# Editing a nanobody against a Pelagibacterales glyoxalase-domain protein

The target is a glyoxalase/fosfomycin resistance/dioxygenase domain-containing protein from Candidatus Pelagibacterales.

Target sequence: MKGFVMIGTNDLESSAKFYDKLLDIIGLKAIYSDNKRIGYAHRDEDDVEFYVTKPANGDVATCGNGTQVSFSTDSREKVNNFHKVGMDIGGKNEGLPGIRPSGGDVYYAYVRDLDGNKICAYTNSEI

Starting nanobody, numbered sequentially along the chain: EVQLVESGGGLVQAGGSLRLSCVASGITVSDSFMAWYRQPPGNERDWVATIGRSYTSYADSVKGRFTVSRDNAKNTLYLQMNSLEPEDTATYYCWDIRRRIWGQGTLVTVSS

Backbone model:
């Protein structure tokens, strides 16, 4: 799918440090920066896939109940590492690595970032 | 080791022009995502411009007056600043986005 997702933050510098480390696990690097937002993509691409931004209206950033940003990856080990690193750098657990009752064989992990946004890594790889 | 060295700053009268240079070593500028920021006296650094592999982006306050570019042969990033205003007075920094590395800065003073 071509497109991008934006999530809000109340402290851009702290969120940039968080996502630099977290997204590196799954191959995304910062490729855009200005005074409002940081953009991430897989190495060697200009198209930003994921932004962390100060809200455009200038108000406090909030997370939406039922909203989730999910990143596919190619191994269960990367899903495990994503969750472990997320915990180590100040995220909160929202779902341990594993299979979910309603998700078939897909392997997921969930963290909340520093602003409470729900972030998922998953893989269709079976082992 | 990655190093960024800015030059080309100085004193200029309002309405004038300057071209800043940022010479890079340890990286290839043509393949890098880079930005210019500036720090007015007594203030925080403000974003000026960003350049990727096939895009450029500018702060509203400098659009139409400033142009970011690169010279691949010299491994150098440029900021062409035209129609300078006293509000453009600042120390200007180049920035490697992925590596989060600043240059040392070069001072631009615009007199009225």
């Amino acid at each position: 799918m071509k497109g991008f997702v934006m999530i809000g933050t109340n402290d851009l510098e702290s969120s940039a440090k968080f996502y630099d480390k977290l997204l590196d696990i799954i191959g995304l690097k910062a490729i855009y920066s200005d005074n409002k937002r940081i953009g991430y993509a897989h190495r060697d691409e200009d198209d930003v896939e994921f932004y962390v931004t100060k809200p455009a209206n200038g108000d406090v950033a909030t997370c939406g109940n039922g909203t989730q940003v999910s990143f596919s990856t190619d191994s269960r080990e990367k899903v495990n590492n994503f969750h472990k690193v997320g915990m180590d750098i100040g995220g909160k657990n929202e779902g341990l690595p594993g299979i979910r009752p309603s998700g078939g064989d897909v392997y997921y992990a969930y963290v909340r970032d520093l602003d409470g946004n729900k972030i998922c890594a998953y893989t269709n790889s079976e082992i | 080791e990655v190093q960024l060295v800015e030059s080309g700053g100085g004193l200029v009268q309002a309405g004038g022009s300057l071209r800043l240079s940022c010479v890079a070593s340890g990286i290839t500028v043509s393949d890098s995502f880079m930005a210019w920021y500036r720090q007015p006296p007594g203030n925080e650094r403000d974003w000026v411009a960003t350049i990727g592999r096939s895009y450029t982006s500018y702060a509203d306050s400098v659009k139409g007056r400033f142009t970011v570019s690169r010279d691949n042969a010299k491994n150098t990033l440029y900021l062409q600043m035209n129609s300078l205003e006293p509000e453009d007075t600042a120390t200007y920094y180049c920035w490697d986005i992925r590596r989060r590395i600043w240059g040392q800065g070069t001072l631009v003073t615009v007199s009225s």

All structures and outcomes here come from computation, and none has been measured in an experiment.

## Design 1: I97S and R100Y

For the I97S/R100Y variant, predicted binding deteriorates. In the parent sequence, here the starting nanobody, I97 of CDR3 lies against target strand residues A30, I31, Y32 and S33, while R100 forms a salt bridge with D20 on a target helix. The variant cannot be placed reliably, so its new contacts are unknown. Serine offers little nonpolar surface and tyrosine has no positive charge, so either edit could be responsible. Neither is kept.

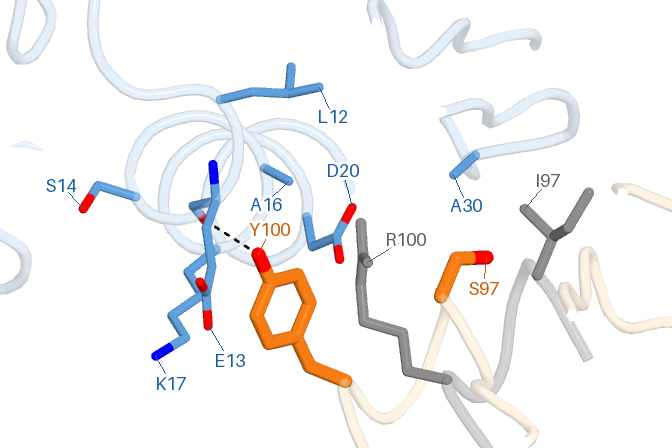
R100Y and I97S near target A16, D20 and A30, with old side chains in gray, new ones in orange and target residues in blue. In every panel, a dashed line is a polar contact in that particular model; some don't hold up in repeat predictions, and the text doesn't count them.

## Design 2: I97N

Under the I97N edit, interaction with the target is expected to be disfavoured. Asparagine is close to isoleucine in size, but it brings a polar amide to the spot where CDR3 rests on target A30 through S33, and no dependable binding mode emerges. Burying an amide is costly unless it finds hydrogen-bond partners, which suggests that this spot prefers a nonpolar side chain. I97 stays.

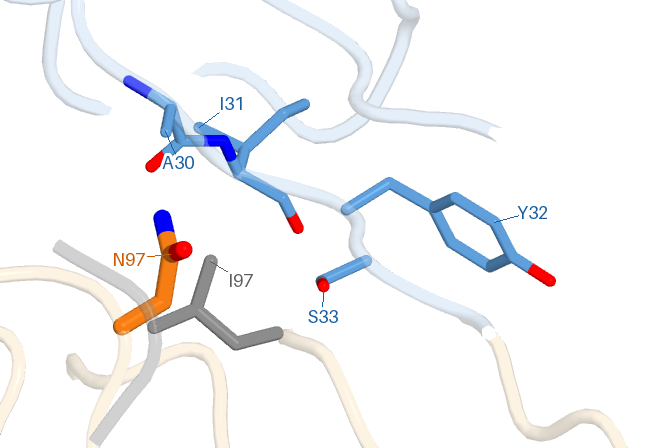
I97N, with the variant laid onto the earlier design's pose, beside target A30, I31, Y32 and S33.

## Design 3: F33V

The F33V variant looks like a worse binder than the parent sequence in the prediction. The ring of F33, in CDR1, sits against target I31, and with valine there the modelled complex becomes uncertain. Both side chains are hydrophobic, so the likely problem is reach: valine may be too short to cover the target's isoleucine. F33 is retained.

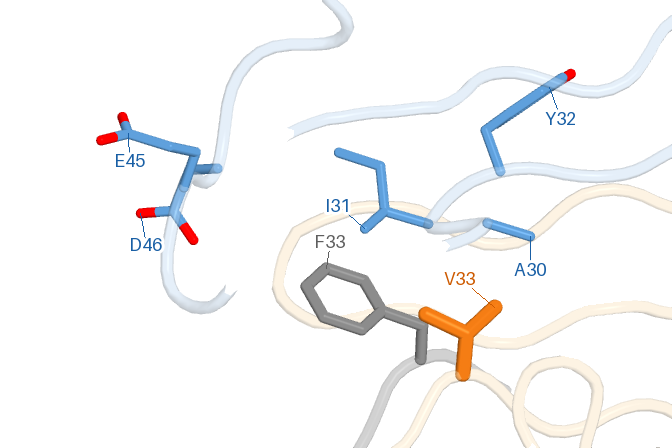
F33V with target I31 and the nearby A30, Y32, E45 and D46.

## Design 4: Y55F and R100L

In the Y55F/R100L variant, predicted recognition of the target is poorer than in the parent sequence. Y55, in CDR2, hydrogen-bonds to the backbone of target I31 and leans on target Y32 and D46. Phenylalanine keeps the ring but lacks the hydroxyl, and leucine at binder position 100 cannot make the salt bridge to target D20. With no trustworthy structure for the variant, these losses cannot be weighed separately. Both edits are dropped.

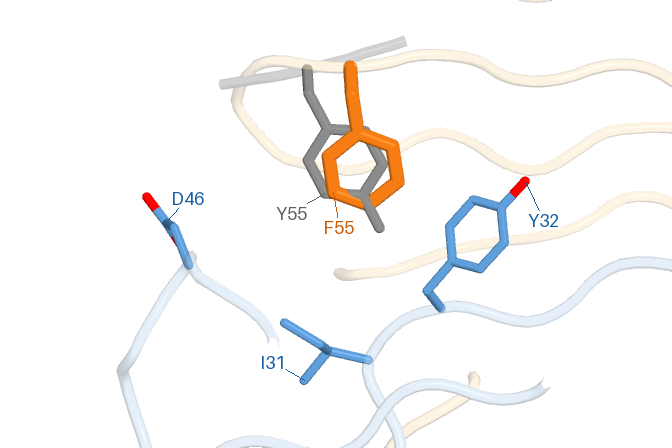
Y55F beside target I31, Y32 and D46.

## Design 5: V29I and R98K

With V29I and R98K, modelled binding probably deteriorates. Binder V29, in CDR1, has no consistent contact with the target, whereas R98, in CDR3, lies along target K29 and hydrogen-bonds to the backbone of target A30. The variant's position on the target is unresolved. Lysine keeps the charge but may not reproduce the hydrogen-bond geometry of arginine, and the larger isoleucine could disturb CDR1 from within. The parent sequence is unchanged.

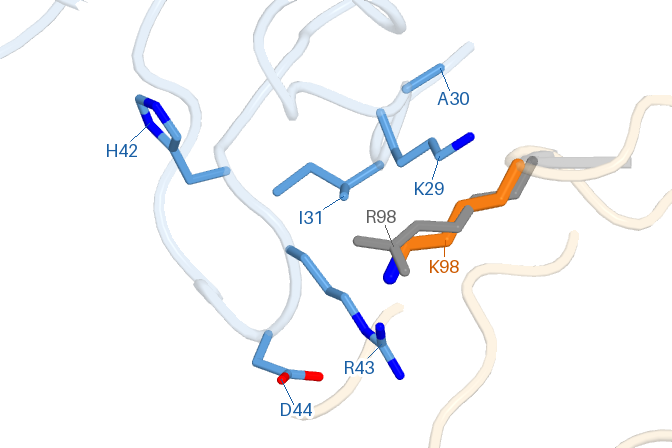
R98K near target K29, A30, I31 and R43.

## Design 6: S54R

Under the S54R edit, interaction with the target is predicted to be essentially unaffected. S54, in CDR2, hydrogen-bonds to target D46 through both its backbone and its side chain. Arginine keeps the backbone bond, rests against that aspartate and forms salt bridges with target D46 and D47. Binder R53 also gains a salt bridge to target D46, while binder Y55 loses its contact with it.

A positive charge suits this acidic patch, yet brings no net gain. Perhaps the cost of desolvating and ordering a long side chain, together with the lost contact, cancels the benefit. S54 stays.

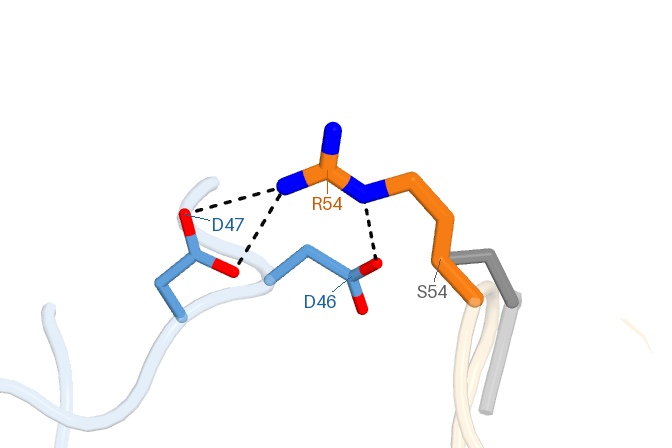
S54R beside target D46 and D47.

## Design 7: S57A and R100V

The S57A/R100V variant is computed to be a worse binder than the parent sequence. Alanine removes the hydroxyl with which S57, in CDR2, hydrogen-bonds to target Y32, and valine removes the charge that binder R100 pairs with target D20. No reliable complex is obtained. Every design that replaces R100 so far fares worse, but each carries another edit, so the value of the salt bridge remains an inference. Neither edit is carried forward.

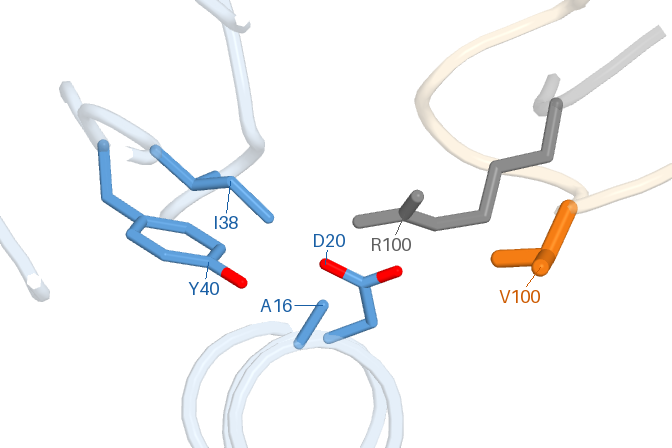
R100V near target A16, D20, I38 and Y40.

## Design 8: Y55Q and I97T

In the Y55Q/I97T variant, recognition of the target is expected to be poorer than in the parent sequence. Glutamine can hydrogen-bond, but it lacks the ring that binder Y55 sets against target Y32. Threonine is branched like binder I97, but it is smaller and brings a hydroxyl toward target A30 through S33. The prediction settles on no clear arrangement. Reduced nonpolar contact at either position is a plausible cause, and both edits are discarded.

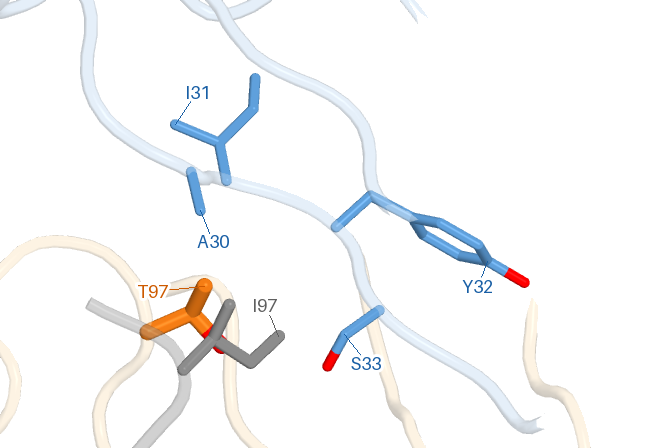
I97T beside target A30, I31, Y32 and S33.

## Design 9: F33Y and T50R

For the F33Y/T50R variant, predicted binding deteriorates. In CDR2 of the parent sequence, T50 touches target Y32 and hydrogen-bonds to the backbone of target S33. Arginine is much longer and may not fit so close to the strand. Tyrosine only adds a hydroxyl to the binder ring that meets target I31, so it seems the milder edit, but the variant has no credible docked structure with which to check that. Neither edit is kept.

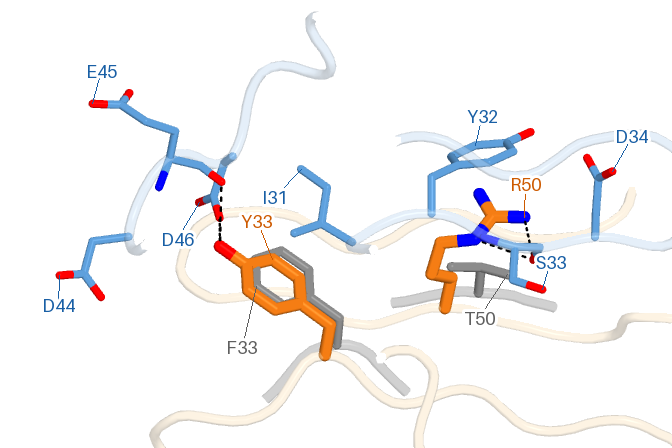
F33Y and T50R with target I31, Y32, S33, D34 and D46.

## Design 10: F33V and R98M

Under the F33V and R98M edits, the prediction is that interaction with the target will be disfavoured. Methionine could lie along target K29 as binder R98 does, but its side chain cannot donate a hydrogen bond to the backbone of target A30. Again the complex is poorly defined. F33V is already unfavourable alone, presumably through lost contact with target I31, so this says little about R98M beyond its failure to compensate. The parent sequence stands.

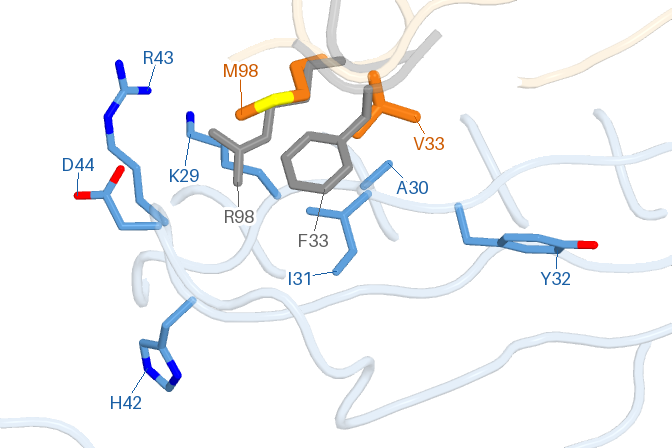
R98M and F33V near target K29, A30, I31 and Y32.

## Design 11: T50N and Y55W

The T50N/Y55W variant looks like a far better binder than the parent sequence in the prediction. Binder N50 does what threonine does, touching target Y32 and hydrogen-bonding to the backbone of target S33. Binder W55 stays against target Y32, but trades the tyrosine's bond to the backbone of target I31 for hydrogen bonds to the backbone and side chain of target D46.

In the framework, binder Y37 gains a hydrogen bond to the backbone of target S33, and the binder's own D46 gains one to target N35. Binder W47 loses contact with target N35, and binder S57 no longer bonds to target Y32.

Tryptophan, a broad ring with an NH donor, seems well suited to lie between an aromatic residue and an aspartate. Neither edit is tried alone, however, so the credit belongs to the pair. Both enter the parent sequence.

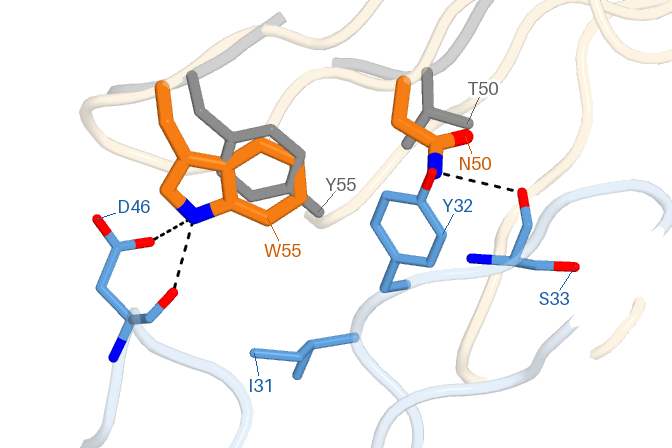
Y55W and T50N with target I31, Y32, S33 and D46.

## Design 12: F33W

In the F33W variant, predicted recognition of the target is improved over the parent sequence. Like phenylalanine, binder W33 covers target I31, and it adds a hydrogen bond to target D46. This single edit is the likely mirror image of F33V: a large ring reaches the hydrophobic strand residue, and the indole NH also serves the acidic loop. W33 is carried forward.

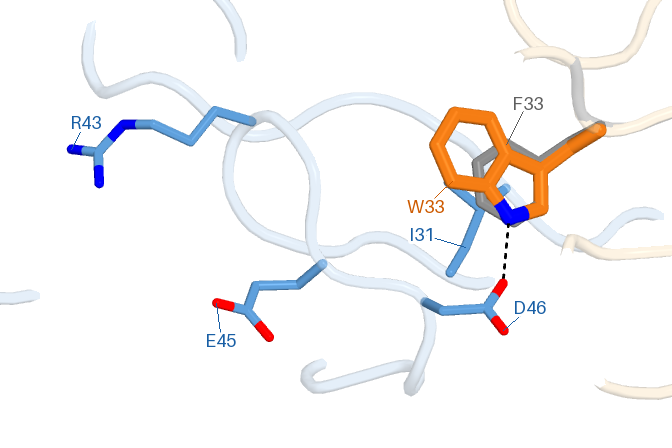
F33W with target I31, R43, E45 and D46.

## Design 13: N50V and R100L

For the N50V/R100L variant, modelled binding deteriorates sharply. The valine side chain cannot replace the hydrogen bond from binder N50 to the backbone of target S33, and leucine gives up the salt bridge to target D20. The variant finds no convincing position on the target. Either loss of a polar contact could explain this, and both edits are dropped.

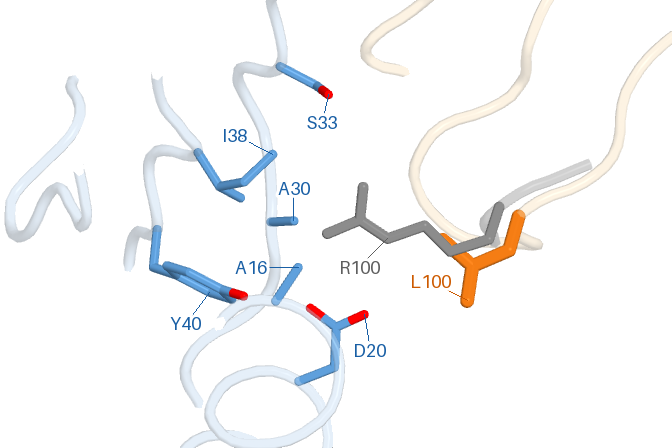
R100L, with the variant laid onto the earlier design's pose, near target A16, D20, I38 and Y40.

## Design 14: G52P and S57D

Under the G52P and S57D edits, interaction with the target is expected to be strongly disfavoured. Binder position 52, in CDR2, only grazes target D46 as either glycine or proline. Binder D57 actually makes more contact than serine, resting on target Y32 and hydrogen-bonding to it, while binder W55 loses its bond to the side chain of target D46.

These contacts hardly explain so large a drop. Proline may strain a loop that relies on glycine's flexibility, or the added negative charge may be unwelcome near the target's acidic loop. Neither edit is kept.

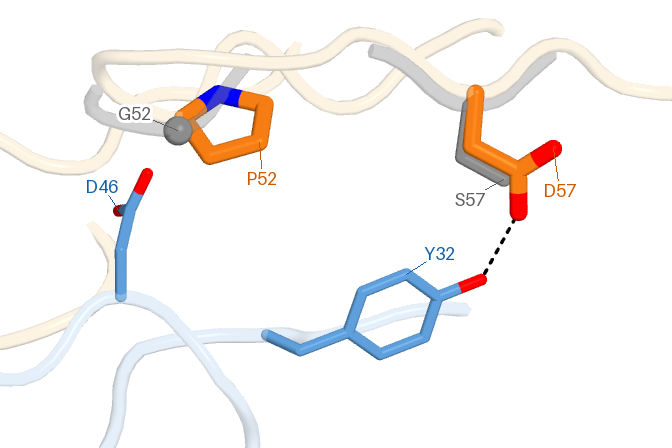
S57D and G52P with target Y32 and D46.

## Design 15: N50M

The N50M variant is predicted to be a far worse binder than the parent sequence. Methionine spreads over target Y32, S33 and D34, but the asparagine's hydrogen bond to the backbone of target S33 disappears. Binder Y37 also loses its bond to that serine's side chain, and binder W47 loses its bond to the backbone. A new bond from binder R100 to target S33 evidently does not make up for them.

The longer nonpolar side chain appears to disrupt the hydrogen bonding around target S33. That fits the other variants at binder position 50, where the small polar threonine and asparagine are accommodated and designs with arginine or valine fare worse. N50 stays.

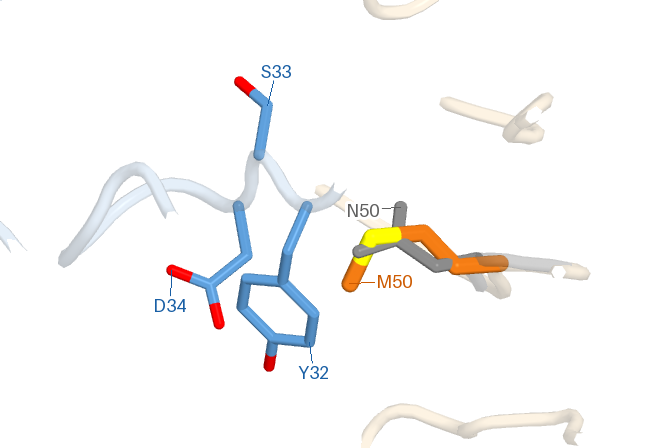
N50M beside target Y32, S33 and D34.

## Design 16: N50M and S54Y

In the N50M/S54Y variant, computed recognition of the target is much poorer than in the parent sequence. Besides removing the bond from binder N50 to the backbone of target S33, it puts a bulky ring where binder S54 hydrogen-bonds to target D46. This time the complex cannot be modelled with any certainty. N50M alone is enough for a large drop, so the effect of S54Y is unclear. Both are discarded.

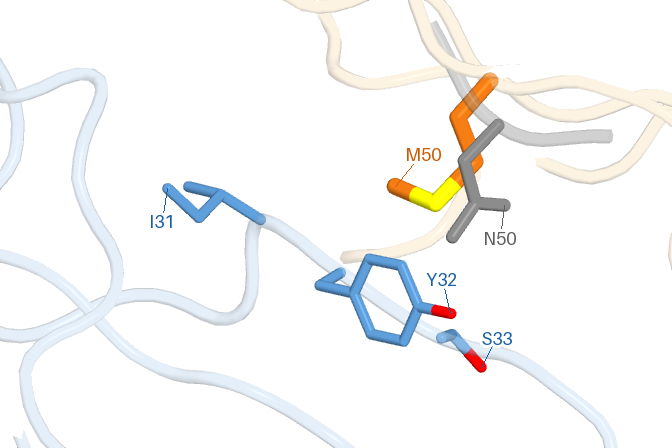
N50M near target I31, Y32 and S33.

## Design 17: W95Y and I97V

For the W95Y/I97V variant, predicted binding improves. Binder position 95, at the base of CDR3, only brushes target S33 with either ring, and V97 keeps the isoleucine's contacts with target A30 through S33. In the framework, the backbone of binder R45 gains a hydrogen bond to target N35 while binder D46 loses its own, and binder W47 now meets target Y32.

The contacts at the edited positions do not explain the gain. Slightly smaller side chains may let the framework settle closer, though neither edit is isolated. Valine also remains nonpolar, unlike the serine, asparagine and threonine tried at binder position 97. Both edits are kept.

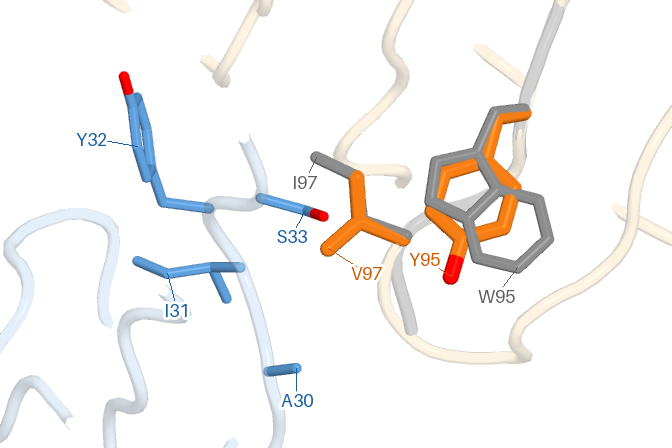
I97V and W95Y with target A30, I31, Y32 and S33.

## What this target wants from a binder

The best design overall is design 17, which carries F33W, T50N, Y55W, W95Y and I97V. Its interface is modelled with confidence, and it is predicted to bind far better than the starting nanobody.

Final sequence: EVQLVESGGGLVQAGGSLRLSCVASGITVSDSWMAWYRQPPGNERDWVANIGRSWTSYADSVKGRFTVSRDNAKNTLYLQMNSLEPEDTATYYCYDVRRRIWGQGTLVTVSS

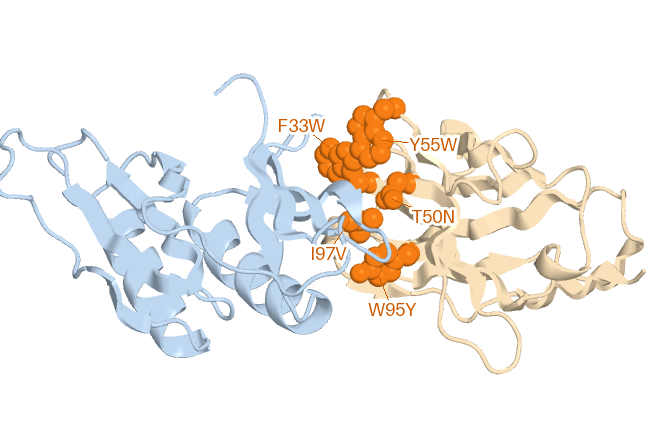
The whole final complex, with the target in pale blue, the binder in pale orange and the side chains that differ from the start as orange spheres.

The predictions favour a binder that covers the target strand from K29 to S33 and donates hydrogen bonds to target D46. Tryptophans at binder positions 33 and 55 do both jobs, lying against target I31 and Y32 respectively while each bonds to that aspartate. Binder R53 and S54 also hold the acidic loop, and extra positive charge at position 54 brings no predicted benefit.

Around target S33, the predictions favour a small polar side chain at binder position 50 that can bond to the backbone, supported by framework Y37 and W47. Binder position 97 does best with a branched nonpolar residue such as valine or isoleucine. Binder R98, against target K29, and R100, paired with target D20, seem worth keeping, although neither is edited alone and R98 ends up close to the like charge of target R43.

The predictions argue against a small side chain at binder position 33, a polar one at 97, a long or nonpolar one at 50, and the combination of proline at 52 with aspartate at 57. Added contacts are a poor guide when they come at the expense of the hydrogen bonds to target S33 and D46.